An exposed leucine on a helix of the bacterial quinol monooxygenase YgiN sits in the middle of this site, with lysines on one side and glutamates on the other. The binder is a helical minibinder of 67 residues. All structures and outcomes described here are computed predictions, and none comes from an assay.

Target sequence: MKFIKSAFTILALIFLTYSCGVQNKMKTTTPRDEMLIRISEIKIEEQYLEEYIKILKYEAEASVRLEPGVISIYPMFQKENPTEIRILEIYADNEAYKAHLETPHFKEYKSSTLNMVESLKLIDMEAIDGETMSKIFKKLE

Starting binder sequence: GPKTFPEQMMEASQKLLAKVQAELAQAIKEYAEAQGDKKKSADLAKTIGRLQRKIQFPLDQMKDLAS

The two are predicted to dock like this:
């Protein structure tokens, strides 16, 4: 009787902690408040601009296609100063960002463009309205 | 064994820094020698400014790779 009650109590505690842990892991959607949002400001040496854009276009396309955790790599340049590149980068979470840095296409981009970059600034951003972001991109479908 | 990607990028960043520093030193020397040639001096001043800004990039890459 006492031994059986003690075993039941221990099993109930294990079940409660196990259920709590399982509940936390059952959250399968990527909340928008976990996204990493960044603007990359990149100035490219004028002589390399055309080649750099080709390499960046491939890297951006490969990242979005191959990595579910890369929500956006959206490269742009200033119309009046085309060597001034801006990239809107959005990752599902920190782990998606870390995984991106390990991909062959990122590594090829980084090694191939090192000598083309005059300056780089990575600016962490926060969404003003994360809910609207998915609606904006759907208009391009 | 073969070098890791961070080790390769550290070496490439160090080489880029050395190259930019050498280019800057040469541009400064040419600027000093261009006395009296206002166009050449202005062009070299622009080159020096660009190279001074470019030095920061490999330094930042090496800092990120070390962290």
């Amino acid at each position: 009787m006492k031994f059986i009650k003690s075993a039941f109590t221990i099993l109930a505690l294990i079940f409660l902690t196990y259920s709590c842990g399982v509940q936390n892991k059952m959250k399968t959607t990527t909340p928008r408040d976990e996204m990493l949002i960044r603007i990359s400001e990149i100035k490219i040496e004028e002589q390399y601009l055309e080649e750099y854009i080709k390499i960046l276009k491939y890297e951006a396309e490969a990242s979005v296609r191959l990595e579910p955790g890369v929500i956006s790599i959206y490269p742009m340049f200033q119309k009046e100063n085309p060597t001034e590149i801006r990239i809107l980068e959005i990752y599902a979470d920190n782990e998606a960002y870390k995984a991106h840095l390990e991909t062959p296409h990122f590594k090829e981009y980084k090694s191939s463009t090192l000598n083309m970059v005059e300056s780089l600034k990575l600016i962490d951003m926060e969404a003003i309205d994360g809910e609207t972001m998915s609606k904006i991109f759907k208009k391009l479908e | 064994g073969p070098k890791t990607f961070p080790e390769q990028m550290m070496e490439a960043s160090q080489k880029l820094l050395a190259k930019v520093q050498a280019e800057l030193a040469q541009a400064i020397k040419e600027y000093a020698e261009a006395q009296g040639d206002k166009k050449k001096s202005a062009d070299l001043a622009k080159t020096i400014g660009r190279l001074q800004r470019k030095i920061q990039f490999p330094l930042d890459q090496m800092k990120d790779l070390a962290s």

The central leucine is the target's L114. From the binder's first helix, F5 lies against target K107 and K110, M9 against K110, S111 and L114, and L16 against L114. From its second helix, F57 covers target L114, V117 and L120, while Q61 hydrogen bonds to K110. On that same helix, R50 and K54 form salt bridges with target E45, in a loop, and R53 forms one with E118, on a strand. Every change is made to the binder, and each variant is built from and compared with the current lead, initially the starting design.

Against this target, L16F+F57Y+Q61M is predicted to be a worse binder than the current lead. F16 reaches target N115 as well as L114, and Y57 keeps its hydrophobic contacts while adding a hydrogen bond to target K110. M61 still touches that lysine but gives up the glutamine's hydrogen bond. Binder F5 also loses K110, and M9 loses L114, so the larger side chains may gain contacts at the expense of the first helix's fit.

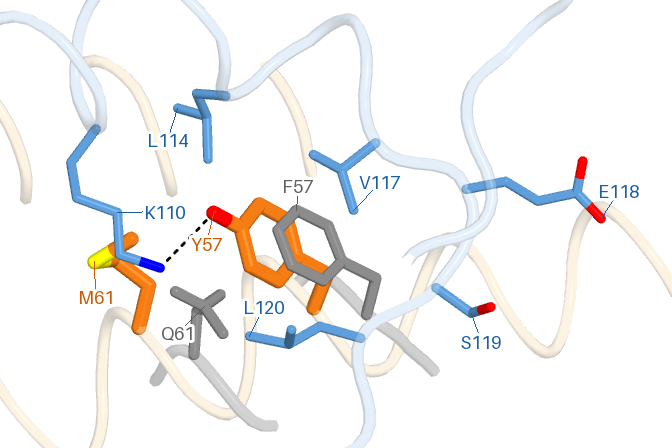
F57Y and Q61M near target K110, L114, V117 and L120, with old side chains gray, new ones orange and target residues blue. The close-ups each come from a single predicted structure, whose polar contacts are dashed; some don't hold up in repeat predictions, and the text doesn't count them.

Variant L16I+R50K+F57L behaves as a severely compromised binder in the predictions, with no reliable placement on the target. Each change looks conservative. However, leucine offers less surface than phenylalanine to target L114, V117 and L120, lysine has fewer ways than arginine to hydrogen bond with E45, and isoleucine presents a different shape to L114. These small costs may add up.

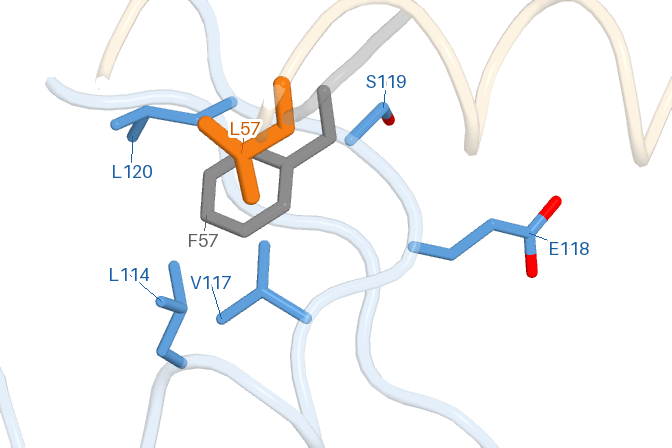
F57L beside target L114, V117 and L120.

F5V+K54N+F57V sharply weakens predicted binding, and the complex can no longer be modelled with confidence. Both aromatic rings give way to short, branched valines that probably cannot reach the same target surfaces. Asparagine also removes the positive charge that paired binder position 54 with target E45.

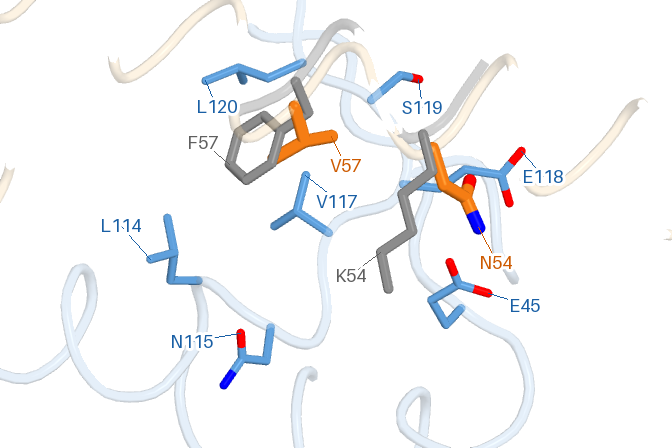
F57V and K54N, laid onto the earlier design's pose, near target E45, L114, V117 and L120.

Consider L16V+R50Q+F57Y, which is expected to bind far worse and has no dependable docked arrangement. Tyrosine retains a ring at binder position 57, but valine shortens the side chain that met target L114, and neutral glutamine cannot form a salt bridge with E45. Either loss could matter, and this combination does not tell us whether the tyrosine helps or harms.

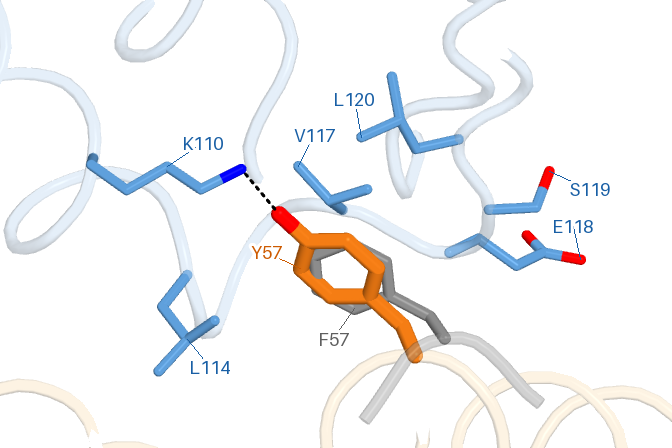
F57Y among target K110, L114, V117 and L120.

The Q61E+L65A variant is a better predicted binder than the current lead. Glutamate turns the hydrogen bond with target K110 into a salt bridge and also rests against L114, while binder R50 gains contact with target E118. Position 65 has no steady contact with the target before or after. Placing a negative charge beside the lysine is a plausible explanation, though an indirect effect of the alanine cannot be excluded. Both changes are carried forward.

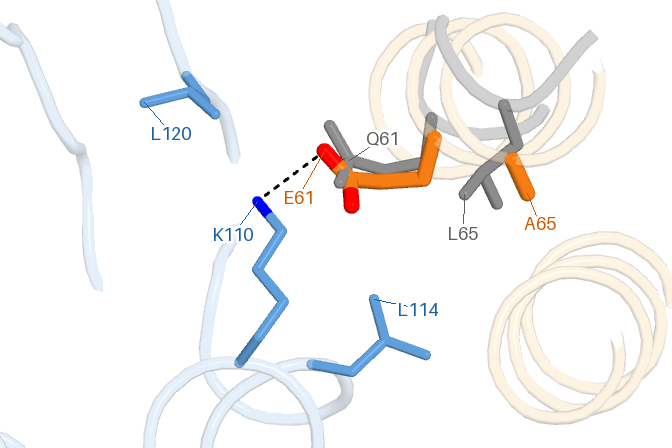
Q61E and L65A, shown with target K110, L114 and L120.

Variant F5L+M9I is modelled as a much poorer binder, whose position on the target is uncertain. In the current lead, F5 lies along target K107 and K110, and flexible M9 spans K110, S111 and L114. The replacements are still hydrophobic, but leucine lacks the flat ring and isoleucine is shorter and stiffer than methionine. This suggests that shape and reach matter along the first helix.

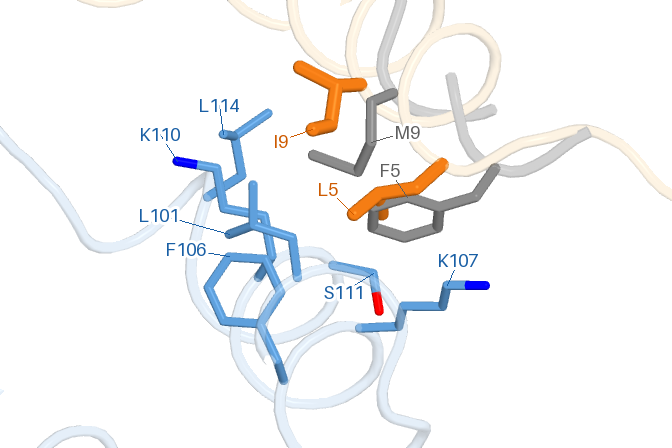
F5L and M9I facing target K107, K110, S111 and L114.

R53G+E61D greatly weakens computed binding and leaves no trustworthy model of the complex. Glycine removes the salt bridge with target E118 and tends to destabilize a helix. Aspartate keeps the charge at binder position 61 but is one carbon shorter, perhaps too short to serve both target K110 and L114.

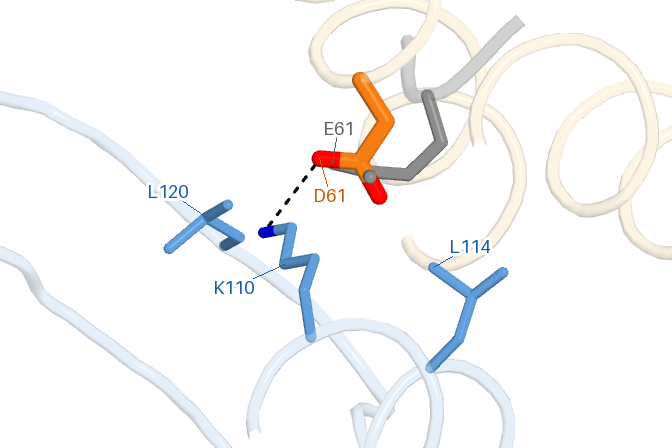
E61D near target K110, L114 and L120.

Take R53Y+K54P, which the predictions rate as far worse for binding, with no settled pose. The binder loses the charges that paired with target E118 and E45. Proline also lacks the backbone amide hydrogen needed within a helix, so it may distort the very stretch that faces those glutamates.

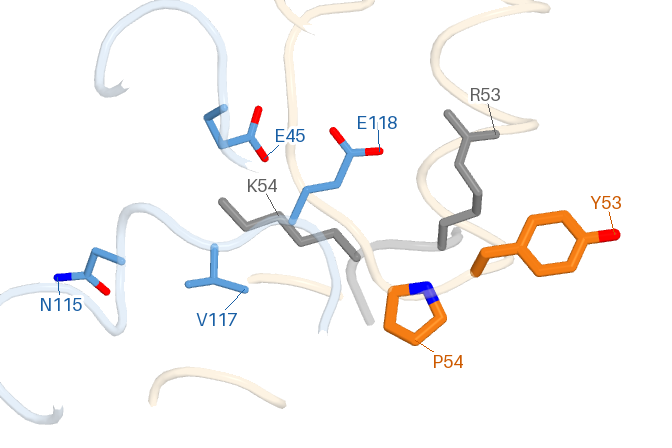
R53Y and K54P, laid onto the earlier design's pose, near target E45, N115, V117 and E118.

With R50Y+E61F, predicted binding falls far below that of the current lead, and the docking becomes unreliable. Binder R50 paired with target E45 and touched E118, while E61 paired with K110 and touched L114. Aromatic rings offer surface but cannot replace either salt bridge, which probably makes them a poor trade at these charged edges.

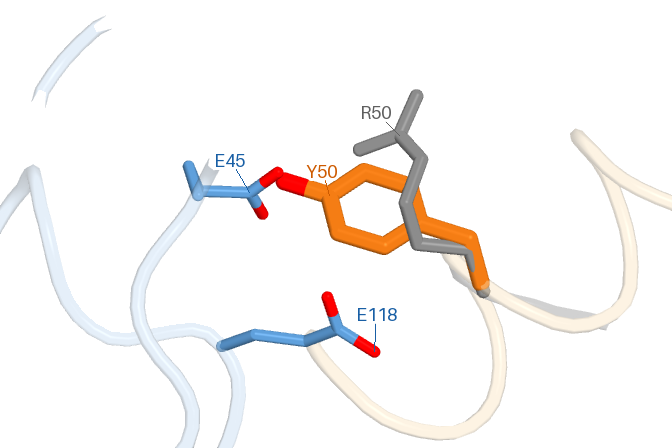
R50Y, laid onto the earlier design's pose, beside target E45 and E118.

Variant K54G+F57N comes out as a badly compromised binder in the calculations, which cannot place it with confidence. Glycine removes the side chain that met target E45 and E118. Asparagine puts a small polar group where a ring covered L114, V117 and L120, so charge pairing and hydrophobic burial are likely to suffer together.

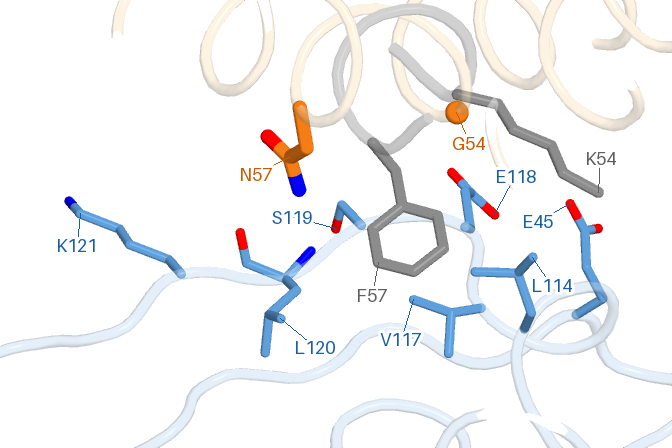
K54G and F57N, laid onto the earlier design's pose, near target E45, L114, V117, E118 and L120.

F5N+L16F is predicted to weaken binding greatly, and no credible pose emerges. Asparagine has little nonpolar surface to offer the long side chains of target K107 and K110. Phenylalanine at binder position 16 was compatible with a docked complex in L16F+F57Y+Q61M, so suspicion falls more on the lost ring at position 5, though the backgrounds differ.

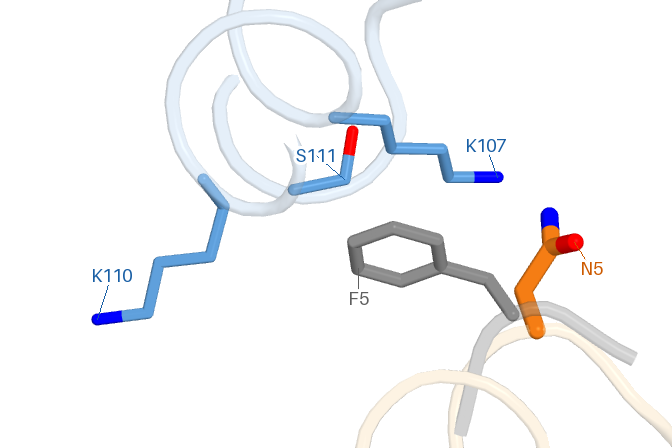
F5N, laid onto the earlier design's pose, near target K107, K110 and S111.

Consider F57Y+P58A+K63E, which improves predicted binding. Y57 covers target L114, V117 and L120 just as phenylalanine did, and positions 58 and 63 make no steady target contact in either form. The gains appear nearby: binder R53 settles against target E118, and K54 hydrogen bonds to the backbone of N115 and V117.

Replacing proline with alanine may let the second helix sit more favorably, but that is an inference, since none of these changes is tested alone. Tyrosine's presence in two earlier, poorer variants is further reason not to credit it by itself. All three changes join the current lead.

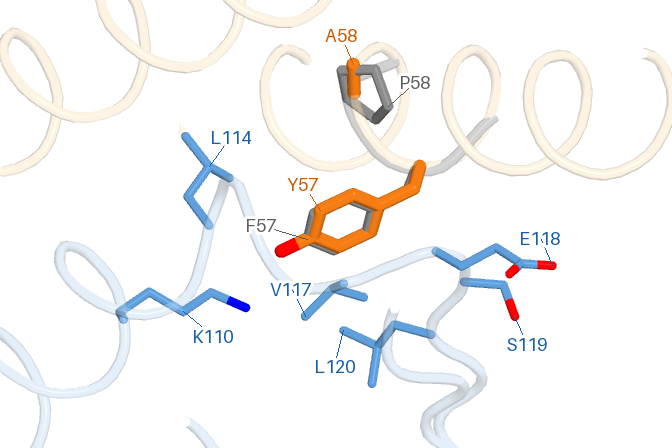
F57Y and P58A near target K110, L114, V117, E118 and L120.

Against the target, F5W+L16H is predicted to be about as good a binder as the current lead. W5 keeps target K107 and trades K110 for S111, while H16 touches both L114 and N115. Binder K54 gains contact with target E118 and Y57 hydrogen bonds to K110, but M9 loses L114 and K54 loses its bond to the V117 backbone. Gains and losses seem to balance, and neither change is kept.

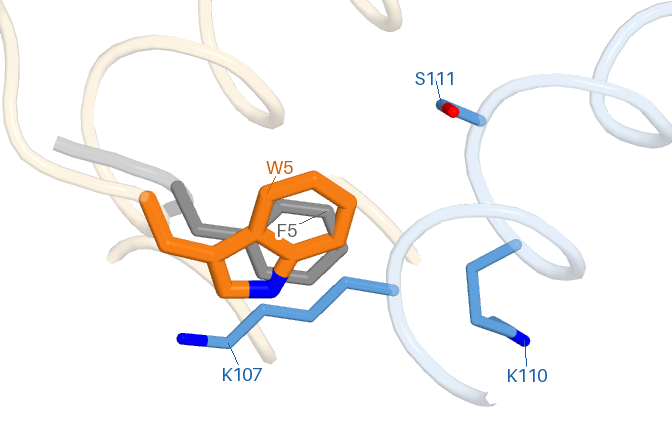
F5W against target K107, K110 and S111.

Variant K54R+E61Q behaves in the models as a binder roughly equivalent to the current lead. R54 preserves the salt bridge with target E45 and the bond to the N115 backbone, and lies against E118, but loses the backbone hydrogen bonds with V117 and E118. Q61 hydrogen bonds to target K110 and still touches L114. A salt bridge at position 61 therefore seems dispensable in this setting, unless the arginine compensates. The current lead stands.

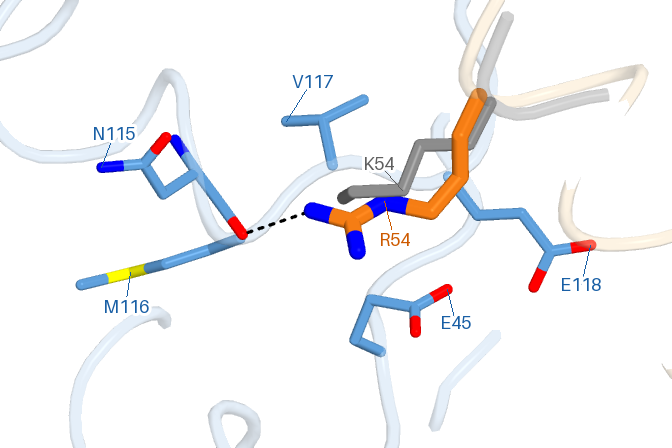
K54R near target E45, N115, V117 and E118.

F5K+R53K+Y57R severely weakens modelled binding, leaving the binder without a convincing position. K5 brings a positive charge toward target K107 and K110, and R57 puts another over the hydrophobic patch of L114, V117 and L120. These mismatches seem likelier causes than the milder lysine substitution opposite target E118.

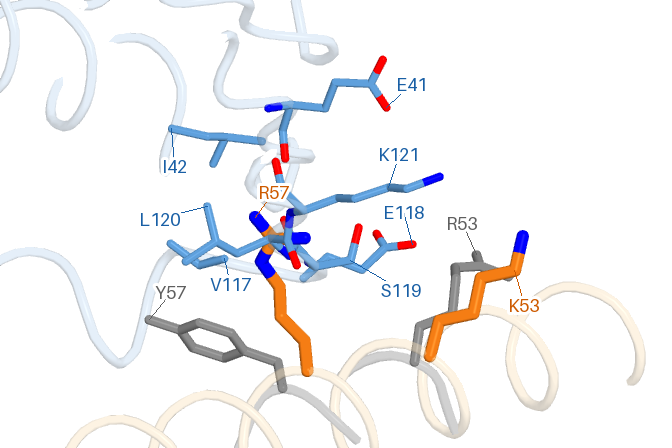
R53K and Y57R, laid onto the earlier design's pose, near target V117, E118, S119 and L120.

Take F5H+L16R+R53A, which is expected to bind much more weakly and yields no reliable complex. Histidine offers a smaller, more polar ring to the target lysines, arginine brings a charge beside L114, and alanine can no longer pair with E118. With separate parts of the interface disturbed at once, the blame cannot be assigned.

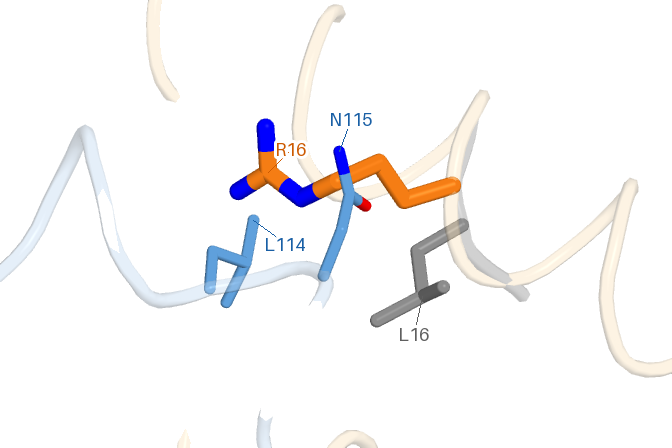
L16R, laid onto the earlier design's pose, beside target L114 and N115.

The Y57R+E61A variant is a far worse predicted binder than the current lead, and its pose is unresolved. Arginine again replaces the ring over target L114, V117 and L120. Alanine removes the salt bridge with nearby K110 and the negative charge that might have offset the new arginine, probably compounding the mismatch.

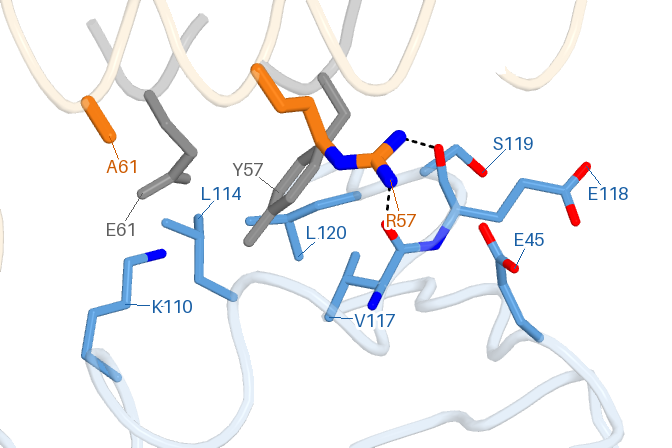
Y57R and E61A near target K110, L114, V117 and L120.

The best design overall carries F57Y+P58A+Q61E+K63E+L65A. It is predicted to bind far better than the starting design, and its interface is modelled with confidence.

Final binder sequence: GPKTFPEQMMEASQKLLAKVQAELAQAIKEYAEAQGDKKKSADLAKTIGRLQRKIQYALDEMEDAAS

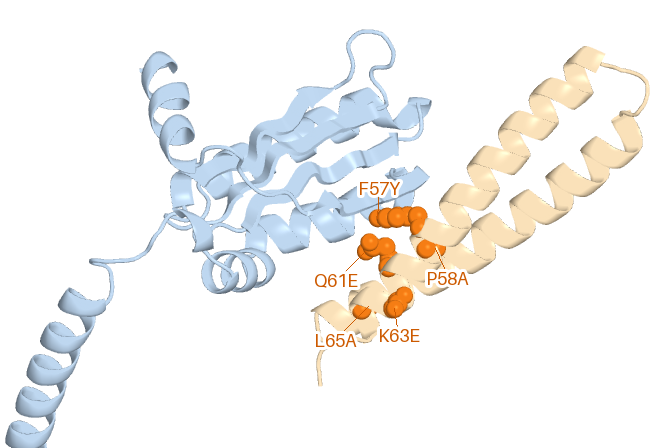
The whole final complex, with the target pale blue, the binder pale orange and side chains that differ from the start as orange spheres.

The predictions favor a binder that covers target L114, V117 and L120 with an aromatic ring at position 57, either phenylalanine or tyrosine. Along the first helix, they favor a large aromatic at position 5 against target K107, with methionine at 9 and leucine at 16 meeting L114. Tryptophan at 5 with histidine at 16 is tolerated.

Around this core, they favor long, positively charged side chains at binder positions 50, 53 and 54, facing target E45 and E118, with position 54 also reaching the backbone of N115. Position 61 does best with glutamate, or glutamine alongside R54, both long enough to bond with target K110 and touch L114. The best design also has alanine in place of proline at 58, within the second helix.

The things to avoid are small or charged replacements for the aromatic rings, loss of the positive charges facing the glutamates, short or nonpolar side chains at 61, and glycine or proline at the second helix's contact positions. Because every variant combines changes, these preferences are better supported as a pattern than as rules for any single residue.